The binder covers a patch of a Toprim domain-containing protein from Enterobacterales where loops run alongside helices. The surface offers nonpolar side chains and exposed backbone, along with a charged arginine and glutamate. The binder is a nanobody (VHH).

Target sequence: MMSLQEDNYLKYAESVAIRMSPVASTLGIAEGIETALSCKQVYGVNTWSTMNSGHMEKFLTPRGVKHLIIFTDMDWSATGHAAAMKCAHKNLLANNDLDKVSVRWPDFGDFNNLLQNGDQARELTFMKKQRETA

Starting binder sequence: QVQLVESGGGMVQPGGSLRLSCAASGFTTSKSVMSWVRRAPGKGPEWVSTIFHRGDLPSYAESVEGRFTISRDNAKNTLYLQMNSLKPEDTALYYCAKDPEASFGGPLWYWGQGTQVTVSS

Predicted starting complex, target first:
């Protein structure tokens, strides 16, 4: 049993992300602080910065999160999209409280542009399979 | 080359004040998004405040709003954090950070070495 488990999950999440707001049932992540702030403003979602794509790949939610939203944008090398999808996959398989994971990206530009222009974003949502009975 | 050097940390009693400085070189702070991030003992990094390049109002973490003020002196290319009404929970190593520029793949974060703030109780 990971008894201090809530602390261990939170400590791990903070090892790969900057805590920018309290944990909530919907939690977002983005690479940069500016993007995380824009996503919070646009969607009302508490969003943390993973600093880079390598950390995003390793991110696992703390306890209490039901919906993880991974905010990514088009990047010239496609590295950001790959990291977001790996992050989604890991969180779908991990022992956590998630019901679903979403990957969201803007149709055009980045989320700062979306904030200014009111554009739309695209999203893929993956429902987390629950283990039977326990 | 980008360099960030924090200073102004120290020991202070609860309720006291400190002003942190971040001297920047290799880029213009007025054209960059700049942040303060802190790391308390045994904890991960926690965002404190961000100042934007367009002169928009700064943003603050809820835990410091009303007590801390981020500012920038363009003539000195220096970022500041004025910390008032300090609490023991503000004890941390404080870092100045330059957010990645533009969405061109693989942006780099730049961080200083940090300056220690200790609020003794």
């Amino acid at each position: 049993m990971m008894s201090l488990q809530e602390d261990n999950y939170l400590k791990y999440a903070e090892s790969v992300a900057i805590r920018m707001s309290p944990v909530a049932s919907t939690l977002g992540i983005a690479e940069g602080i500016e993007t995380a702030l824009s996503c919070k403003q646009v969607y009302g979602v508490n969003t943390w910065s993973t600093m880079n794509s390598g950390h995003m790949e390793k991110f696992l939610t703390p306890r209490g999160v039901k919906h993880l939203i991974i905010f990514t944008d088009m990047d010239w090398s496609a590295t950001g999209h790959a990291a977001a999808m790996k992050c989604a996959h890991k969180n779908l398989l991990a022992n956590n409280d998630l019901d679903k994971v979403s990957v969201r990206w803007p149709d055009f530009g980045d989320f700062n542009n979306l904030l200014q222009n009111g554009d739309q974003a695209r999203e893929l949502t993956f429902m987390k399979k629950q283990r039977e009975t326990a | 080359q980008v360099q960030l050097v924090e200073s102004g940390g120290g020991m202070v009693q609860p309720g006291g004040s400190l002003r942190l400085s971040c001297a920047a070189s290799g880029f213009t702070t007025s054209k960059s998004v700049m942040s303060w991030v802190r790391r308390a003992p045994g904890k991960g990094p926690e965002w404190v405040s961000t100042i934007f390049h367009r002169g928009d109002l700064p943003s603050y973490a809820e835990s410091v709003e009303g007590r801390f003020t981020i500012s920038r002196d363009n003539a000195k290319n220096t970022l500041y954090l004025q910390m008032n009404s300090l609490k023991p929970e503000d004890t941390a190593l404080y870092y100045c950070a330059k957010d990645p520029e533009a969405s061109f793949g693989g942006p780099l974060w730049y961080w200083g070495q940090g300056t220690q703030v200790t609020v003794s109780s």

Every structure and effect described here is a computed prediction, not a measurement. Residues are numbered sequentially along each chain, without an antibody numbering scheme.

At the start, binder framework residues V37, P45 and W111 lie against target I18, while binder W47 covers target M20, I33 and L37. Target R19 forms backbone hydrogen bonds with binder P45 and W47 and a salt bridge with binder E46. The binder's variable loops, CDR1 to CDR3, meet target G32, I33, E34, L37 and M51. Each round edits the parent, meaning the best binder so far.

## Round 1: S35F, D99R, S103N

In the parent, S35 in CDR1 grazes target I33, and S103 in CDR3 grazes target W76. Binder D99, also in CDR3, rests on target I33 and hydrogen bonds to the backbone of I33 and E34, close to E34's negative charge. Is this variant predicted to be at least as good as the parent?

No, it falls far short, and the parent stays. No reliable bound arrangement emerges. The larger side chains may crowd target I33, but the edits cannot be judged separately.

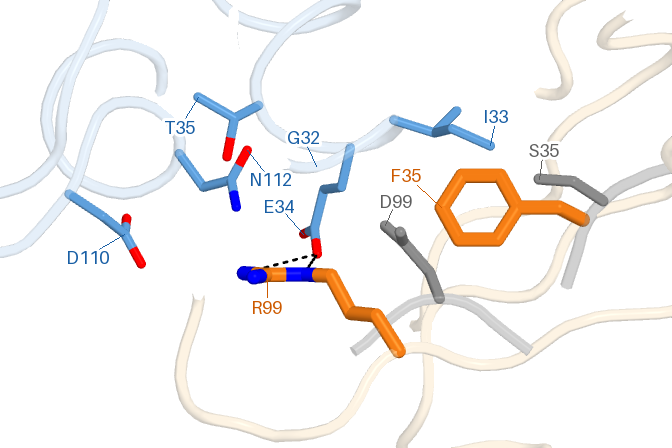
D99R and S35F near target G32, I33 and E34, with old side chains gray, new ones orange and target residues blue. Each close-up shows one of several predicted models, with close polar atoms joined by dashes; some don't hold up in repeat predictions, and the text doesn't count them.

## Round 2: D99S

Binder D99 bonds to the target backbone at I33 and E34. Does D99S reduce predicted binding?

No, binding holds about level, and the parent is kept. Serine makes no consistent contact, while binder F52 gains contact with target E34. Losing the hydrogen bonds may be offset by removing a negative charge from beside that glutamate.

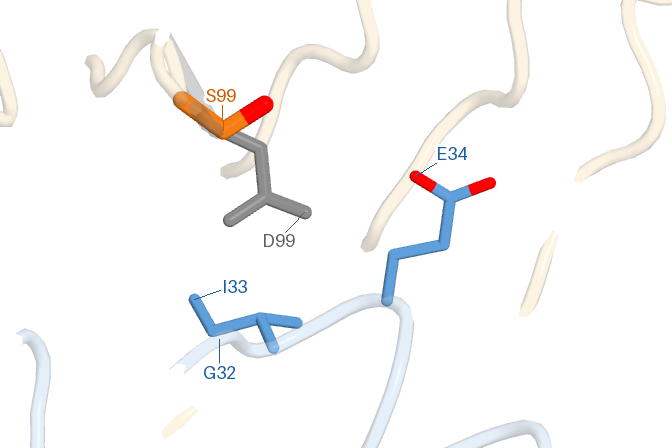
D99S beside target G32, I33 and E34.

## Round 3: F52P, R54K, D99I

In the binder's CDR2, F52 lies against target L37 and R54 brushes target Q116, while binder D99 bonds to the target backbone. Is this variant worth pursuing for binding?

No, it is predicted to bind far worse and is dropped. Its placement on the target is uncertain. Proline could distort CDR2, and isoleucine's side chain cannot accept hydrogen bonds, but neither explanation is tested alone here.

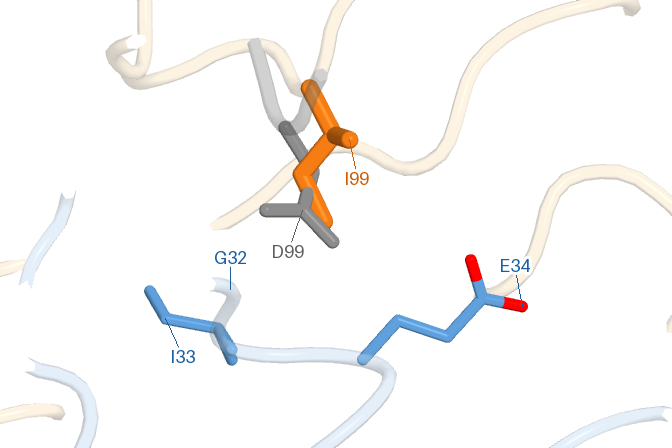
D99I near target G32, I33 and E34, with the variant overlaid on the parent's pose.

## Round 4: F52I, D99G, F104A

These edits shrink binder F52, which meets target L37; binder D99, which meets target I33 and E34; and binder F104 in CDR3, which skims target W76. Do they improve predicted affinity?

No, it drops, so the parent remains. None of the new residues holds a contact. The binder moves, gaining a hydrogen bond from its G44 backbone to target R19 but losing the salt bridge between binder E46 and that arginine. The combined loss of contacts probably outweighs the gain.

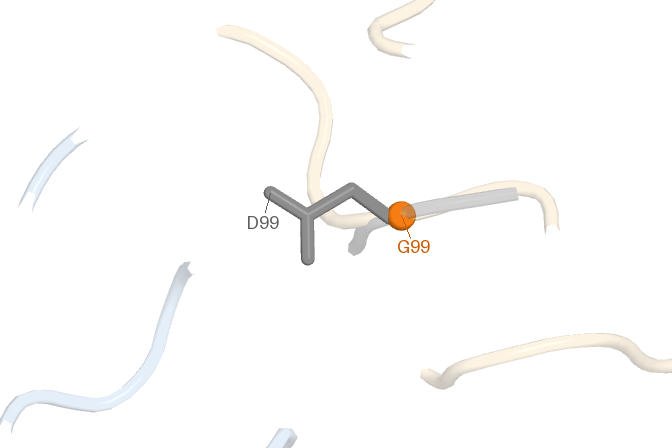
D99G with the parent overlaid on the new pose and no target residue near enough to draw.

## Round 5: D56S

Binder D56 sits in CDR2 with no consistent target contact. Does replacing its acidic side chain with serine make a better or a worse binder?

A better one, by prediction, and this variant becomes the parent. The binder settles differently, yet S56 has no regular partner either, so the contacts do not explain the gain.

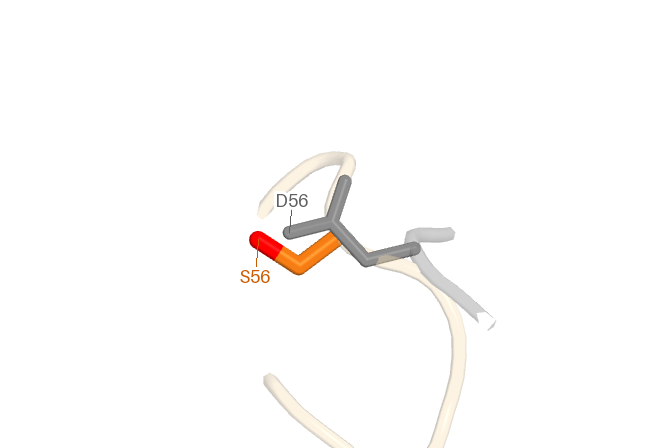
D56S, with no target residue near enough to draw.

## Round 6: F52Y

Binder F52 rests on target L37, and tyrosine adds a hydroxyl to its ring. Would you agree that F52Y binds better than the parent?

The prediction disagrees: the two are about equal, and F52 stays. The binder shifts, leaving Y52 in light contact with target E34 and L37. Close packing at this position seems to matter little.

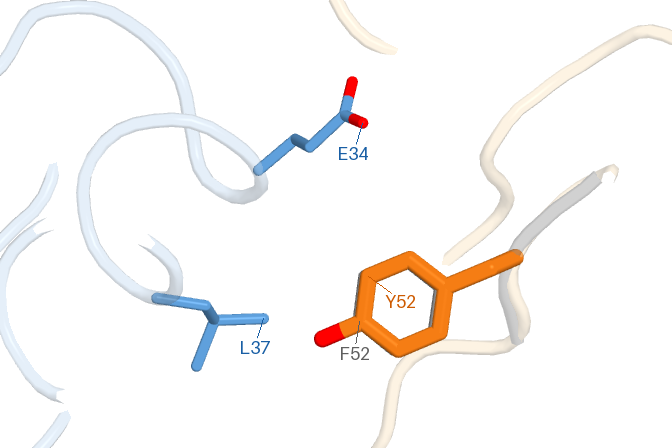
F52Y near target E34 and L37, with the parent overlaid on the new pose.

## Round 7: V33D, S59Y, P100G

Binder V33 in CDR1 lies against target E34, while binder S59 in CDR2 and P100 in CDR3 have no regular partners. Is the variant expected at least to match the parent?

No, it falls short and is set aside. In a shifted pose, binder Y59 meets target L37 and binder P45 meets target Y9. However, binder T50 leaves target L37, and binder D99 loses its bond to target I33 while moving away from E34. The new D33 puts a negative charge near target E34, a plausible penalty, though the other edits may contribute.

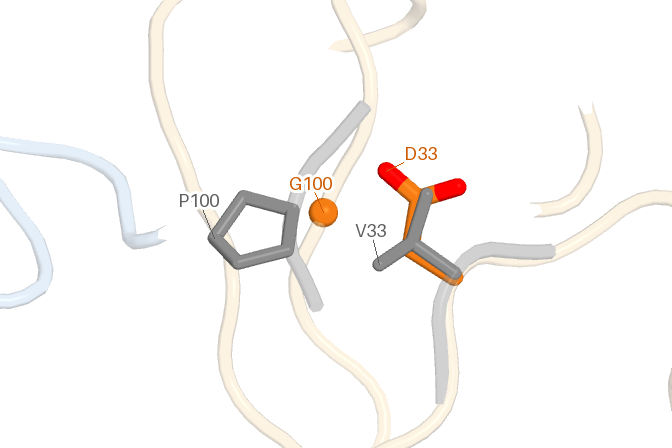
V33D and P100G with the parent overlaid on the new pose and no target residue near enough to draw.

## Round 8: S35D

Binder S35 is small, neutral and only just in reach of target I33. Does S35D reduce predicted binding?

Yes, greatly, and serine is retained. The variant has no dependable pose. A likely reason is the cost of burying a charge beside the target's nonpolar isoleucine.

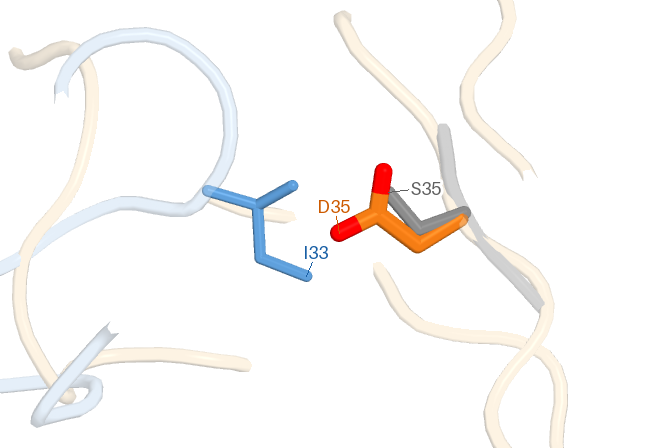
S35D beside target I33, with the variant overlaid on the parent's pose.

## Round 9: V33I

Binder V33 touches target E34, and isoleucine is one carbon larger. Is V33I worth pursuing for binding?

No, it is predicted to bind far worse, so valine stays. The binder can no longer be placed with confidence. Such a large response to a small addition suggests that there is little spare room here.

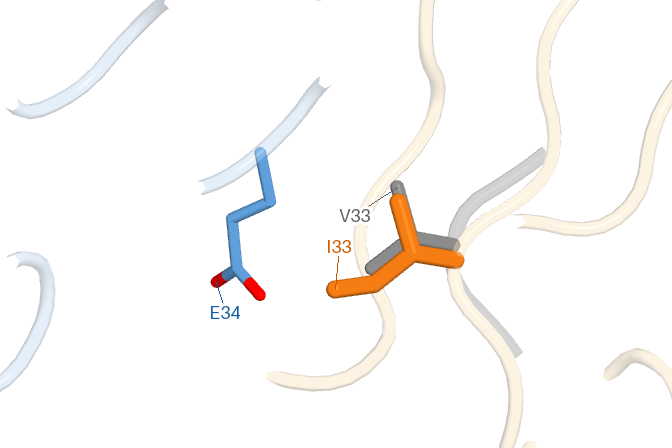
V33I beside target E34.

## Round 10: F52H, D99E, W109S

Binder F52 meets target L37, and binder D99 touches target I33 and bonds to its backbone. Binder W109 in CDR3 spans target I18, I33 and M51. Do these edits improve predicted affinity?

Yes, it improves, and all three pass into the new parent. The pose changes, with binder H52 brushing target E34 and L37 and binder S109 just reaching target M51. Binder E99 lies against target G32 and I33 and keeps the backbone bond. Glutamate's longer reach may suit this spot, but no single edit can take the credit.

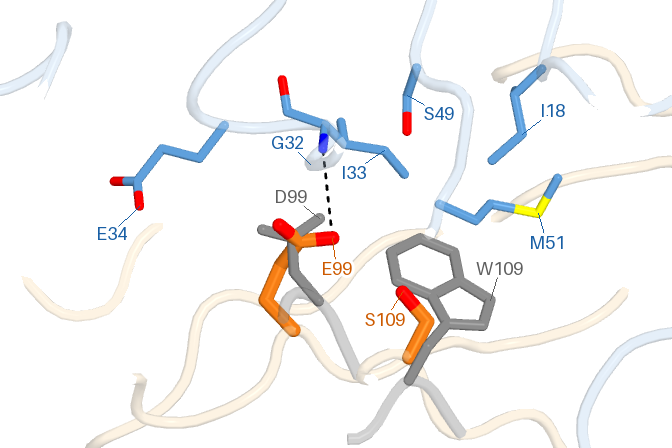
D99E and W109S among target I18, G32, I33, E34 and M51.

## Round 11: S59G, E99Q, Y110G

Binder S59 now grazes target L37, binder E99 engages target G32 and I33, and binder Y110 in CDR3 has no regular partner. Do these edits make a better or a worse binder?

A worse one, by prediction, and the parent stands. The binder shifts, and its Q99 still touches target I33 but loses the backbone bond and the contact with target G32. An amide may suit that backbone less well than a carboxylate, or the new glycines may loosen the loops.

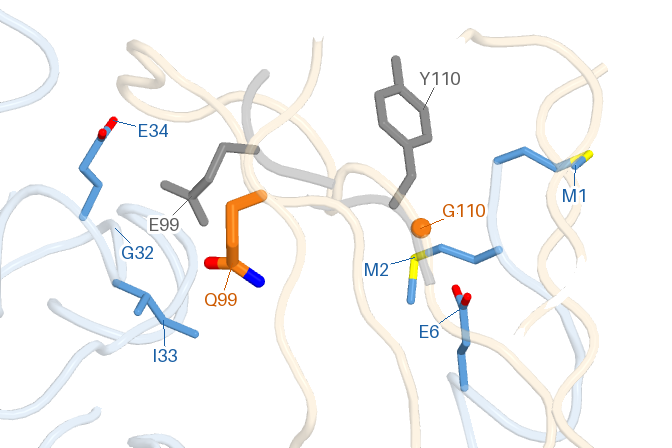
E99Q and Y110G with target M1, M2, E6, G32, I33 and E34.

## Round 12: V33R

Binder V33 rests on the negatively charged target E34, and arginine is long and positive. Would you agree that V33R binds better than the parent?

The prediction disagrees: it binds far worse and is discarded. Binder R33 does touch target E34 and form a salt bridge, but binder E99 loses contact with target G32. As with V33I, extra bulk may disturb the fit, and pairing the charges does not appear to compensate.

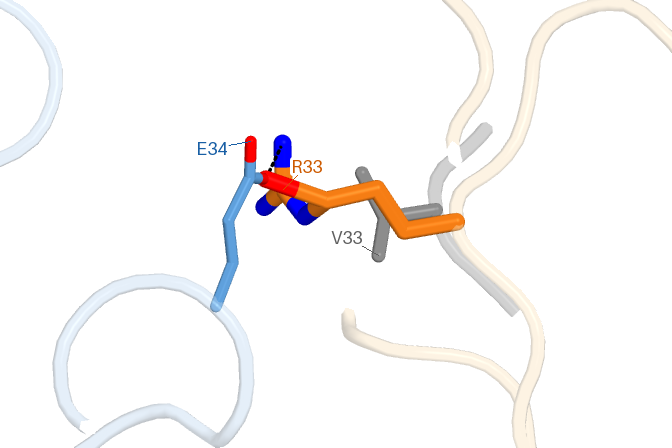
V33R beside target E34.

## Round 13: E99L

Binder E99 lies against target G32 and I33 and bonds to the I33 backbone. With leucine there, is the binder expected to be at least as good as the parent?

No, it falls far short, and glutamate stays. No trustworthy pose is found. Leucine probably covers polar backbone without offering it a hydrogen bond, whereas the small serine tolerated in round 2 could leave room for water.

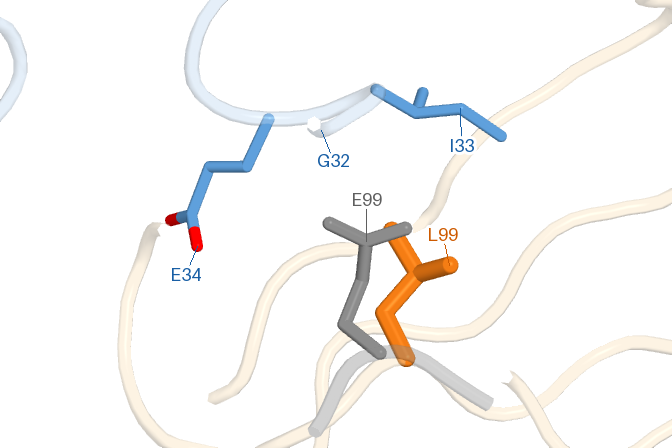
E99L beside target G32, I33 and E34.

## Round 14: S35D, E99R, L108T

Binder S35 skims target I33, binder E99 engages target G32 and I33, and binder L108 in CDR3 lightly touches target M51 and N52. Do these edits reduce predicted binding?

Yes, sharply, and none is kept. The bound arrangement is too uncertain to read contacts from. S35D alone causes a large loss in an earlier parent and could suffice here, so the effects of the other edits remain unclear.

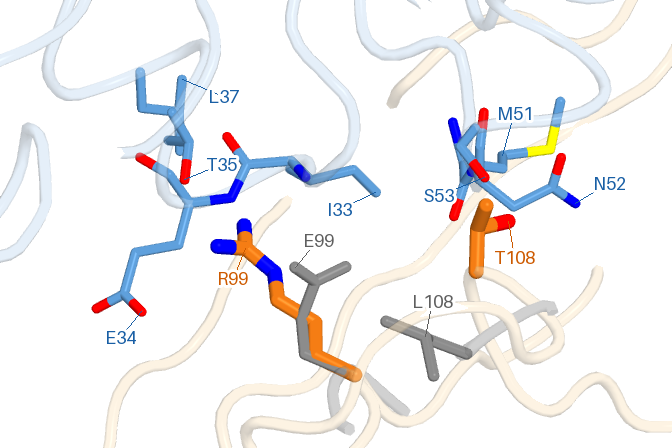
E99R and L108T near target I33, E34, M51 and N52, with the variant overlaid on the parent's pose.

## Round 15: V33Y, S35M, Y110F

Binder V33 meets target E34, binder S35 brushes target I33, and binder Y110 holds no contact. Is this variant worth pursuing for binding?

No, it is predicted to bind far worse, and the parent carries on. The variant finds no convincing position on the target. Enlarging both CDR1 residues probably crowds the target helix, although the edits are not separated.

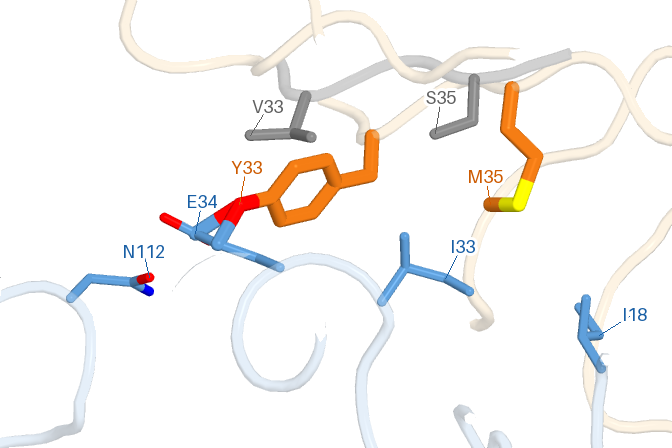
V33Y and S35M near target I18, I33, E34 and N112.

## Round 16: H52V

Binder H52 makes glancing contact with target E34 and L37. Does the smaller, nonpolar valine improve predicted affinity?

No, it is about steady, and histidine is retained. The binder shifts, and V52 just reaches target E34. Together with F52Y, this suggests that position 52 accepts quite different side chains.

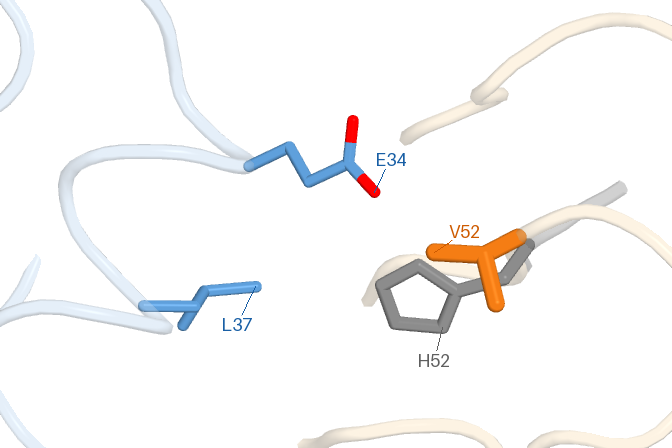
H52V beside target E34 and L37.

## Round 17: S35I, E99R, Y110W

Binder S35 grazes target I33, binder E99 bonds to that residue's backbone, and binder Y110 has no regular partner. Does enlarging all three make a better or a worse binder?

A much worse one, by prediction, so the parent is unchanged. No reliable pose results. Isoleucine may crowd target I33, and arginine's side chain cannot accept hydrogen bonds as glutamate's does, but neither cause is isolated.

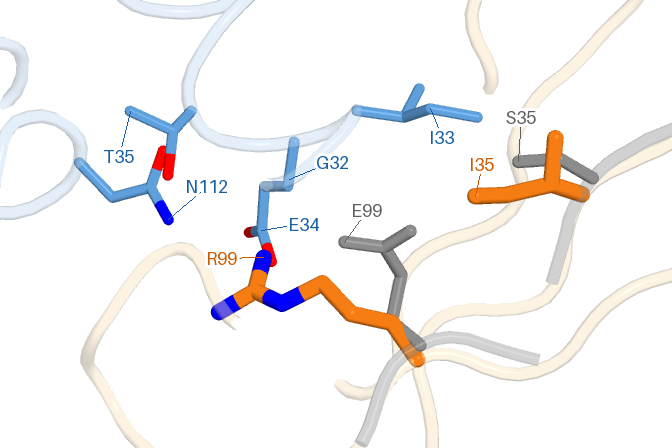
E99R and S35I near target G32, I33, E34, T35 and N112.

## Round 18: S109W

Binder S109 only brushes target M51, and this edit returns it to the starting tryptophan. Would you agree that S109W binds better than the parent?

The prediction agrees, and the variant becomes the parent. Binder W109 covers target I18, I33 and M51 and hydrogen bonds to the M51 backbone. Its broad ring and NH group appear well matched to this nonpolar patch with exposed backbone. The gain in round 10 therefore probably comes despite W109S.

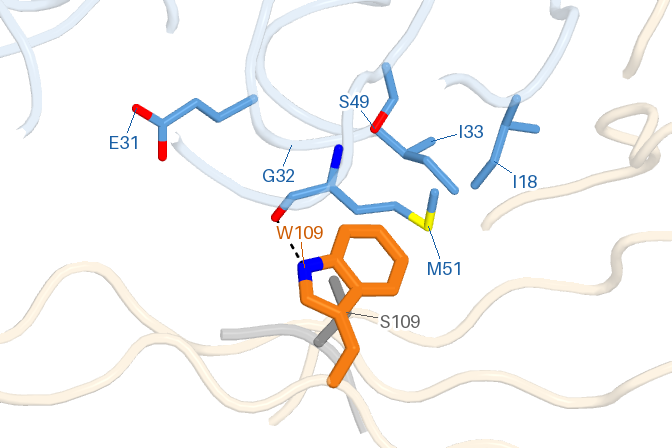
S109W among target I18, E31, G32, I33, S49 and M51.

## What the target wants

The best design overall is the round 18 variant. It differs from the start by F52H, D56S and D99E and is predicted to bind far better, with a confidently modelled interface.

Final binder sequence: QVQLVESGGGMVQPGGSLRLSCAASGFTTSKSVMSWVRRAPGKGPEWVSTIHHRGSLPSYAESVEGRFTISRDNAKNTLYLQMNSLKPEDTALYYCAKEPEASFGGPLWYWGQGTQVTVSS

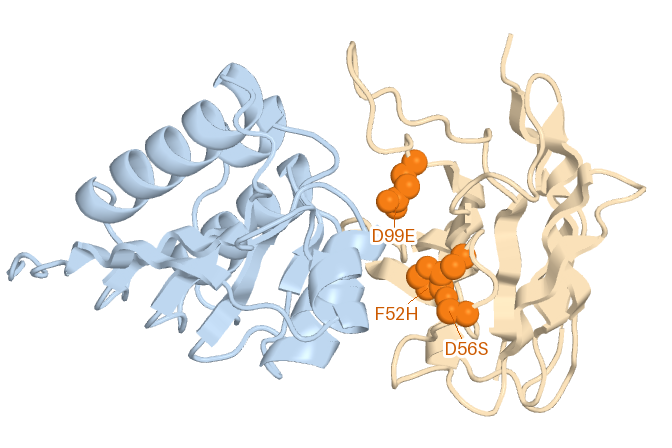
The final complex, with the target pale blue, the binder pale orange and side chains that differ from the start as orange spheres.

The predictions favor a binder that covers the target's nonpolar residues and pairs with its exposed backbone. Binder V37, P45 and W111 cover target I18, binder W47 spans target M20, I33 and L37, and binder T50 and S59 also meet L37. Binder P45, E46 and W47 hold target R19, and the binder's G44 backbone bonds to target E14. Of these binder positions only 59 is ever edited, so their importance is inferred from the structure.

In the binder's CDR3, the predictions favor tryptophan at 109, against target I18, I33 and M51. At binder position 99 they favor a hydrogen bond acceptor facing the backbone of target I33 and E34. Glutamate fills that role despite the like charge nearby, though its benefit is never tested alone. In CDR1 they favor compact residues, valine at 33 and serine at 35. In CDR2, serine is preferred to aspartate at 56 for no evident structural reason, and position 52 is fairly tolerant, even though H52 bonds to target E34 in the final complex.

The predictions argue against added bulk or charge at binder positions 33 and 35, and against a large nonpolar residue at 99. Arginine at 99 appears only in combinations, all of which fare badly. Even a salt bridge to target E34 is a poor trade when it comes from arginine at binder position 33.